# Fitting a nanobody to RimI

An arginine in a loop of ribosomal protein S18 acetylase RimI, from Ruminococcus, sits amid the site studied here, where the starting nanobody's CDR3 loop meets it through backbone hydrogen bonds. Every structure and effect below is computed, and none is measured.

Target sequence: MDITITPVTAENAEIAGRIIYDAWGETYRGLMPDDVLDGRSLERCVGRARENCGNYRLAFADGEAAGTVAVLPQAREFCTHADSGEIVALYVLKRFQRQGVGKALVKAAADALGRDKITLFVLKGNDNAAWFYKAMGFEFTGKELCENGMTDLEMIYFKRKK

Starting nanobody: EVQLVESGGGLVQAGGSLRLSCAASGRTFSIGAMGWFRQAPGKERTFVARINWKDGNTYYADSVKGRFTISRDNAKNTVYLQMNSLKPEDTAIYYCAAIDSSNRHEINLYWGQGTQVTVSS

Folding the sequences together gives this model.
Amino acid sequence: MDITITPVTAENAEIAGRIIYDAWGETYRGLMPDDVLDGRSLERCVGRARENCGNYRLAFADGEAAGTVAVLPQAREFCTHADSGEIVALYVLKRFQRQGVGKALVKAAADALGRDKITLFVLKGNDNAAWFYKAMGFEFTGKELCENGMTDLEMIYFKRKK
Amino acid sequence: EVQLVESGGGLVQAGGSLRLSCAASGRTFSIGAMGWFRQAPGKERTFVARINWKDGNTYYADSVKGRFTISRDNAKNTVYLQMNSLKPEDTAIYYCAAIDSSNRHEINLYWGQGTQVTVSS
């Protein structure tokens, strides 16, 4: 399987937005309240990706769009480590899972962030994501944030020096 | 849809001062932070200052530290940038930015249209 990582641009942002929209439906049904899931729109997902396209990367597997990652170069105000980058979202379409796409996206995110530390949140109950990030070297910080009927668990990765 | 409206730009002599304002309006959102970026002609947009909404902690680019002060009015969803001791190199379009932190799994980053600041020698 050939995995290619590309930047998101105004021209391909619809692809990233669609992956995010579809992956939420595949991933979070039964873990998030139905009104949160049903209140999303494809148009807003695409619009966010287009307006902030430099924060996104796309993964293609054998020429098909397979996943996306969205990052912030500086972690948001609620993160434990202020001097870290943040992976805000990472999604691999179900049919491309367990084939190295997620690992390639984590690497692309780390390269794009250029930080010694990387923070992210995993929704409580999303055990597959938690195990994936543990395998990538992330550890739970012990911070939990609960809002809108969802509990998010903070994880951190410390990049090794060369 | 969230709208950010900047004001307070203009022409000023080197050594002078300006105060920028940015008000957030539109649909309800949960502000995590607001801040300012600037873009000089032919250059990339660069960070200037940020204020975290909840704890009020501030962050500044090294090039403006000690000269610029960011502040907020939570009741009006407004951020201010007091720019003192202005230099010709501060000439740029200044963009307000806001991040909505209500959903941790999405980037909800909003930008204003920008306000021109010109510092003459």

Numbering is sequential along each chain, with no antibody scheme, making that arginine target R76. Substitutions are always in the binder. Each candidate is made from, and compared with, the incumbent: the best design so far.

## CDR3 and CDR2 around the target's R76 loop

The first candidate combines I99L, S102G and I107R in CDR3, and the predicted effect is strongly negative. Originally, binder I99 rests against target L72 and R76, binder S102 grazes target E147 and N148, and binder I107 nestles among target N55, Y56, A70, L72 and V88. The variant cannot be placed reliably. A long, charged arginine plausibly suits this largely nonpolar patch poorly, though its effect is not isolated.

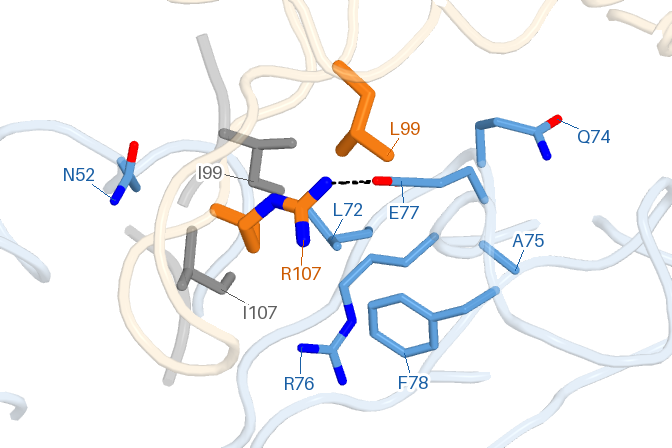
I107R and I99L near target L72, R76 and E77, with old side chains in gray, new ones in orange and target residues in blue. Here and below, any dashes link polar atoms that lie close in one sampled model; the discussion ignores those that don't recur across predictions.

R104V with H105D is expected to reduce affinity greatly. Binder R104 forms salt bridges with target E147 and D152, while binder H105 hydrogen-bonds to that same D152. No dependable complex emerges, perhaps because the pair removes a positive charge and adds a negative one beside these acids.

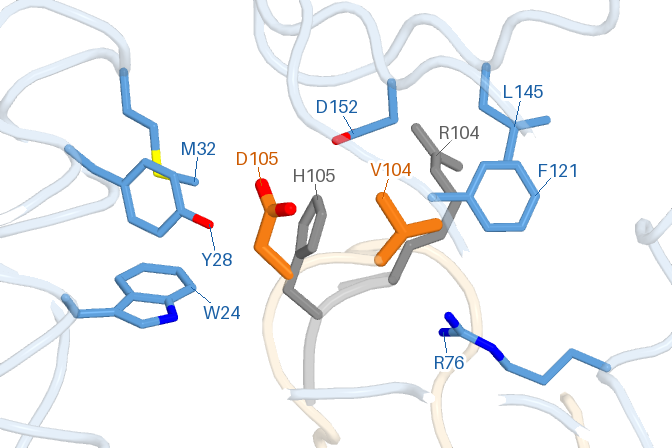
R104V and H105D beside target F121, L145 and D152.

For N52L, S101E and I107H, the predicted effect is strongly negative. Binder N52, in CDR2, touches target E77, and binder S101 hydrogen-bonds to it. The new arrangement is uncertain, but glutamate could repel E77, and polar histidine may fit the isoleucine's patch badly.

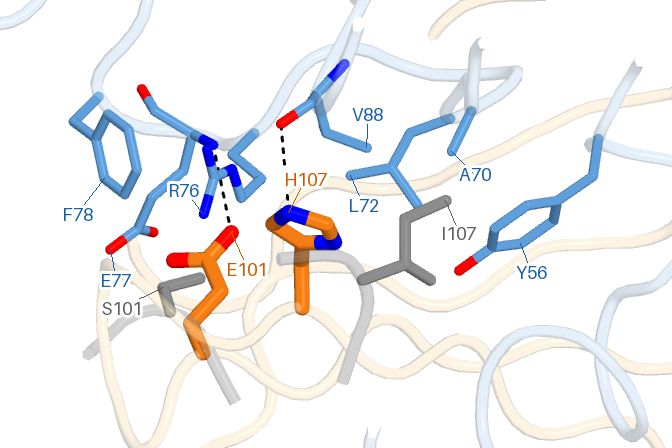
I107H and S101E among target Y56, L72, E77 and V88.

Pairing N52Y with R104W is expected to reduce affinity sharply. Tryptophan offers bulk but cannot reproduce the arginine's salt bridges to target E147 and D152, and the binder finds no convincing position.

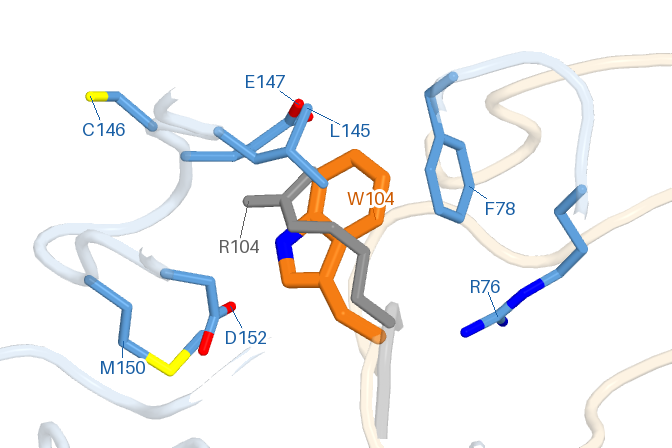
R104W near target F78, E147 and D152.

N52Y and I99L together have an essentially neutral predicted effect. The tyrosine retains contact with target E77 and adds a hydrogen bond to the backbone of target A75, while leucine keeps the isoleucine's partners. This tolerance suggests that their companions caused the earlier losses. The starting design remains the incumbent.

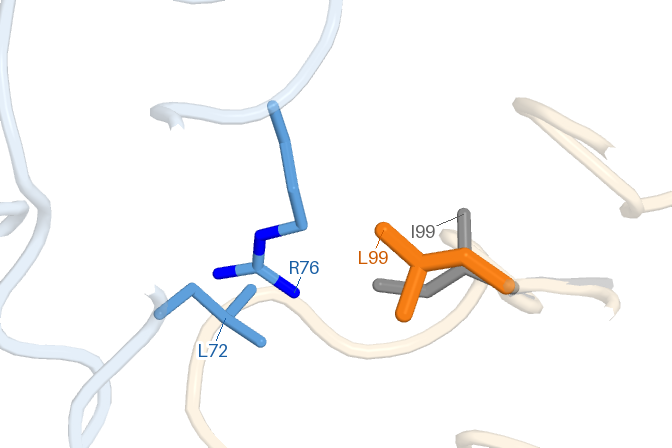
I99L against target L72 and R76.

## The patch around target L72 and V88

With A33S in CDR1 and I107P, the predicted effect is positive, and both are carried forward. The serine only brushes target E77. Proline keeps target L72 and V88, exchanging target N55, Y56 and A70 for R76. Binder framework residues F37 and F47 now meet target P73 and Q74, although binder N103 loses its backbone hydrogen bond to target R76. Proline's ring may hold CDR3 in a useful shape, but neither substitution is tested alone.

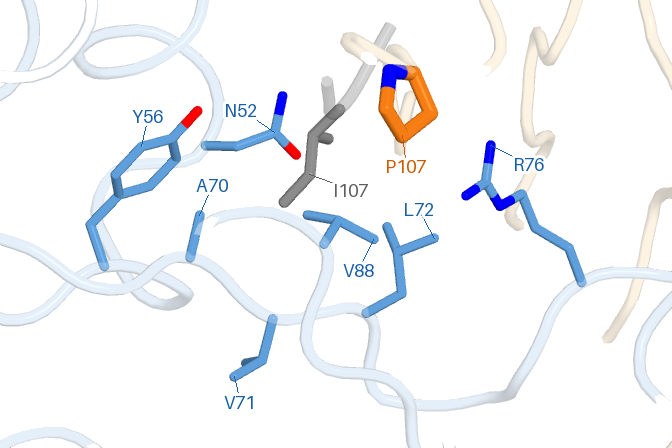
I107P beside target L72, R76 and V88.

N103P plus P107R is expected to reduce affinity greatly. Binder N103 only skims target R76 in the incumbent, and the variant yields no trustworthy geometry. A proline at 103 could distort the loop, while arginine at 107 would bring positive charge toward target R76 and its nonpolar neighbours.

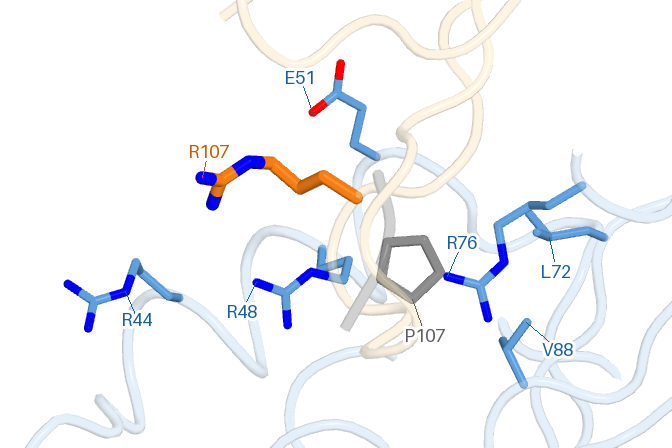
P107R, overlaid on the incumbent's pose, near target L72, R76 and V88.

The predicted effect of P107D with Y110H is strongly negative. The replaced tyrosine lies against target E51, and the new contacts cannot be assigned. Burying aspartate near target L72 and V88 is probably costly, consistent with the results for arginine here.

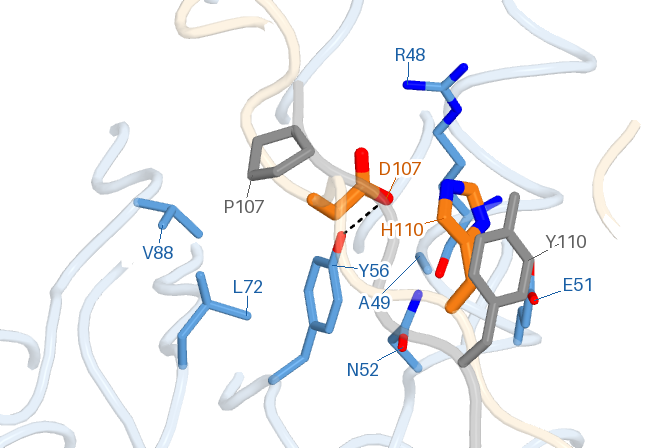
P107D and Y110H near target E51, L72 and V88.

## Target D152 and the helical edge

R50K in CDR2, together with H105R, is expected to reduce affinity. Lysine preserves the hydrogen bond to the backbone of target A75. The new arginine forms a salt bridge with target D152 but lacks histidine's contact with target M150. Shape may matter more than added charge, although either substitution could be responsible.

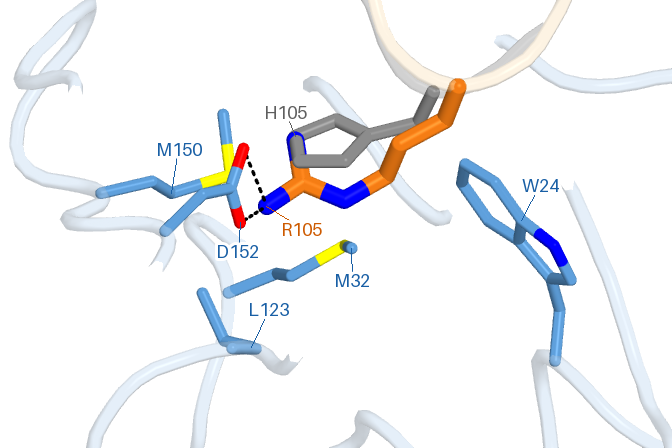
H105R among target W24, M32, M150 and D152.

L109I and Y110W leave predicted affinity about the same, so neither is kept. Isoleucine retains the backbone hydrogen bond to target N52 and the packing against target L72 and P73, as befits a similar side chain. Tryptophan, despite its size, hardly reaches target E51.

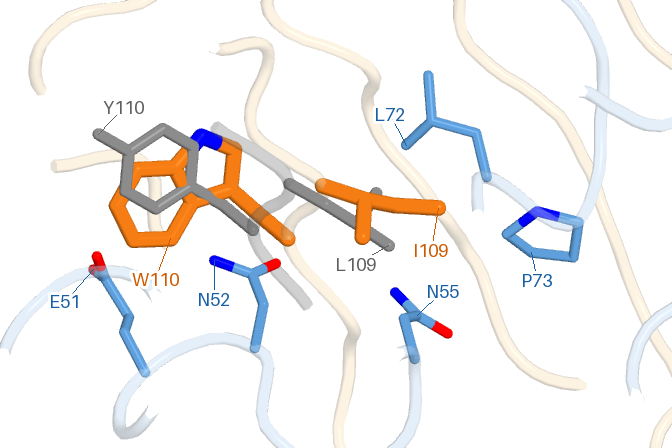
L109I and Y110W beside target E51, N52, L72 and P73.

Combining S101G, N108Y and Y110F has a strongly negative predicted effect. Binder N108 loses its hydrogen bond to target R48, and the new residues make only glancing contacts. The whole nanobody shifts, giving up its framework contacts with target P73 and Q74. Bulk at 108 or flexibility at 101 might drive that movement.

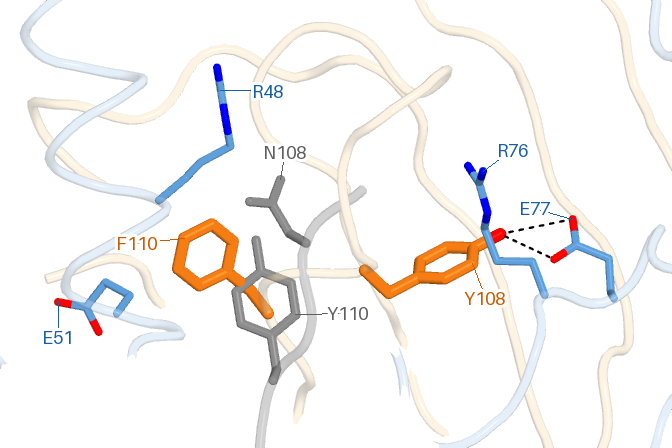
N108Y and Y110F near target R48, E51 and E77.

## The CDR2 flank and the acidic patch

Y59I in CDR2, with N103D, is expected to enhance affinity, and this candidate becomes the incumbent. Isoleucine touches target A82 and D83 as tyrosine does, and aspartate, like asparagine, only skims target R76. Binder R50 trades its bond to target A75 for contact with target Q74. These small changes do not explain the gain.

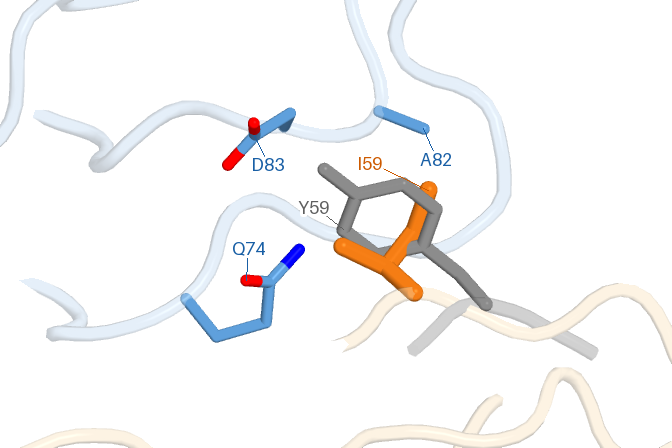
Y59I beside target Q74, A82 and D83.

For R104K with L109Y, the predicted effect is strongly negative. Lysine keeps the charge and the backbone bond to target R76, yet loses the salt bridges to target E147 and D152 and the hydrogen bonds to the backbones of target L145 and M150. Arginine's broad guanidinium group probably spans partners that lysine cannot. The tyrosine may also contribute, since it loses leucine's links to target N52 and P73.

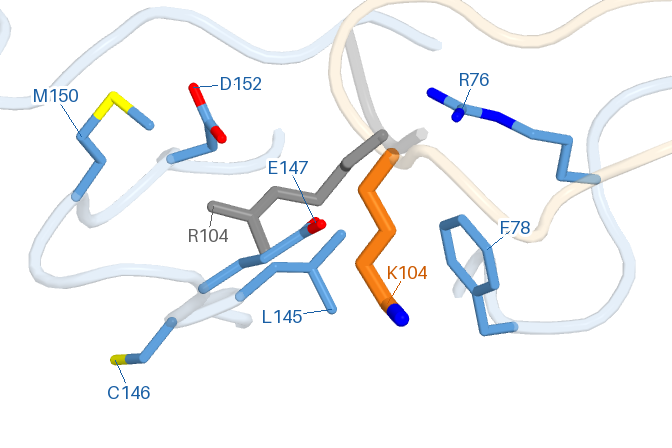
R104K among target L145, E147, M150 and D152.

## CDR3 and CDR1 across the target's helices, strands and loops

E106Q and N108G are expected to reduce affinity. Glutamine gives up glutamate's salt bridge to target R48 but makes hydrogen bonds with target C45, R48 and Y56, while glycine touches the target only lightly. Elsewhere, binder S101 and R104 lose hydrogen bonds to target E77 and M150, respectively. A loop loosened by glycine is one possible cause, but the contacts do not settle it.

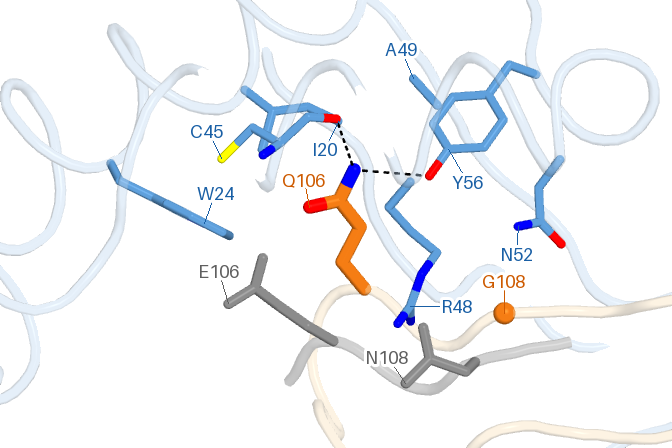
E106Q and N108G near target C45, R48 and Y56.

The predicted effect of D103E, R104H and Y110D is strongly negative. Binder D103 and Y110 have little or no steady contact in the incumbent, and the variant has no reliable placement. Suspicion falls on histidine, which is shorter than arginine and mostly uncharged, as a partner for target E147 and D152.

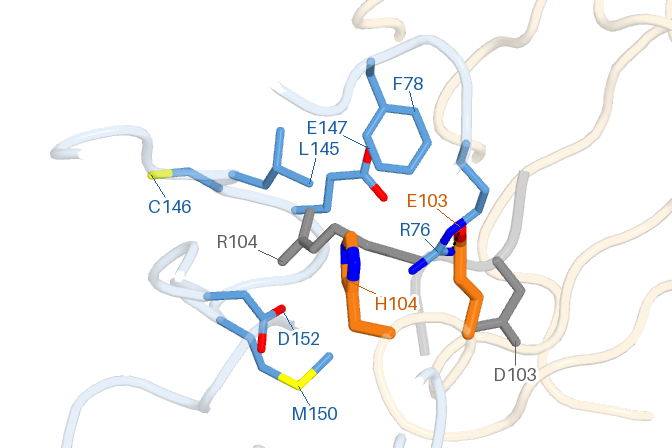
R104H and D103E near target R76, E147 and D152.

G32S, R104K and H105N together are expected to reduce affinity greatly. Binder position 32, in CDR1, grazes target E77 either way. Lysine again misses the salt bridges, and asparagine keeps target W24 while losing target M32, M150 and D152. Releasing the acidic patch is the likely cost.

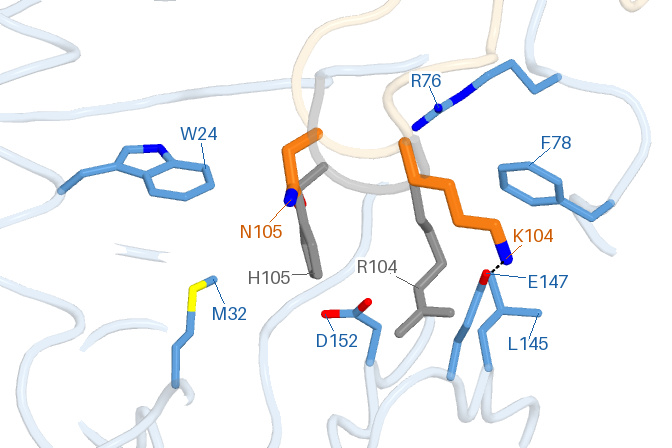
R104K and H105N among target W24, E147 and D152.

With I59Y, I99V and E106L, the predicted effect is positive, and all are carried forward. The restored tyrosine touches target Q74, A82 and D83, while valine keeps target R76 but loses L72. Leucine lies along target R44, C45 and R48, with a backbone hydrogen bond to R48. The old salt bridge is thus dispensable in this combination, perhaps because leucine fits the nonpolar stems of those arginines, though the credit cannot be divided.

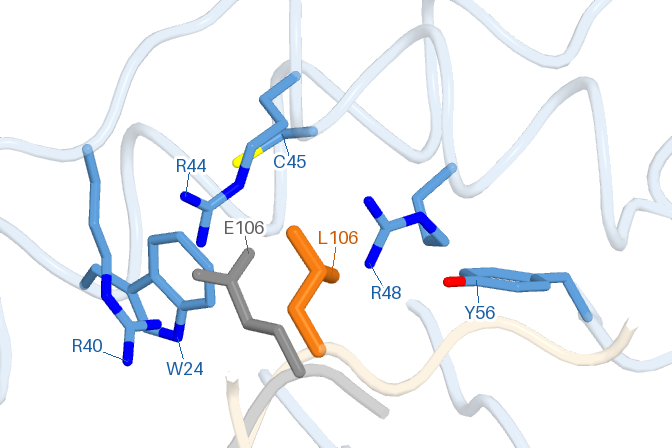
E106L beside target R44, C45 and R48.

G32D, S33T and V99G are expected to reduce affinity sharply. In the incumbent, binder G32 and S33 lie by target E77, and binder V99 leans on target R76. No credible complex results. Aspartate may repel E77, threonine may crowd it, and glycine removes a side chain that may support CDR3.

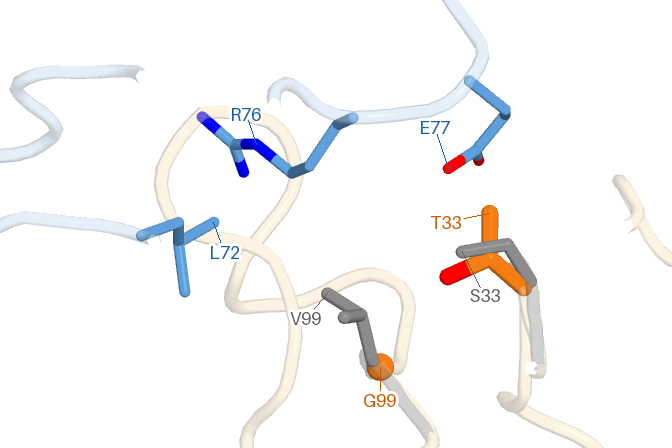
V99G and S33T, overlaid on the incumbent's pose, near target L72, R76 and E77.

## The whole interface

The best design overall carries A33S, I99V, N103D, E106L and I107P, and its predicted affinity is far better than the starting nanobody's. Its confidently modelled interface includes a salt bridge from binder D103 to target R40, which is not seen when that substitution first appears.

Final nanobody: EVQLVESGGGLVQAGGSLRLSCAASGRTFSIGSMGWFRQAPGKERTFVARINWKDGNTYYADSVKGRFTISRDNAKNTVYLQMNSLKPEDTAIYYCAAVDSSDRHLPNLYWGQGTQVTVSS

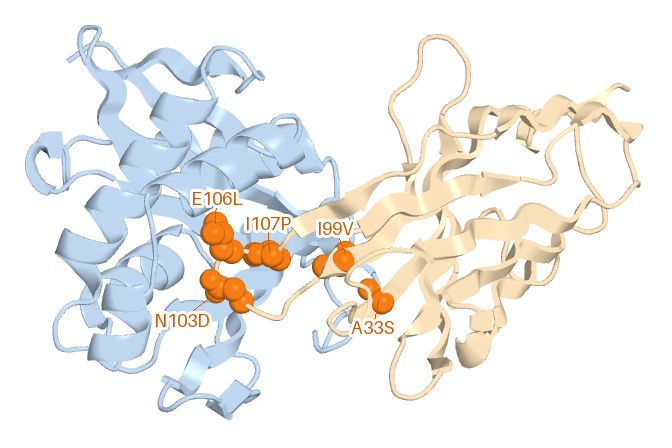
The final complex, with the target in pale blue, the binder in pale orange and side chains that differ from the start as orange spheres.

The predictions favor a binder anchored by CDR3, with arginine at 104 spanning target E147 and D152 and histidine beside it at 105. They favor leucine at 106 against the target helix, proline at 107 by target R76 and V88, asparagine at 108, and aliphatic side chains at 99 and 109. Binder S33, F37, F47, R50 and Y59 add support along the target's P73 to E77 loop.

Because substitutions come in groups, the cautions are inferences. The predictions argue against replacing binder R104, even with lysine, and against charge at 107, glycine at 99, or acidic side chains facing target E77.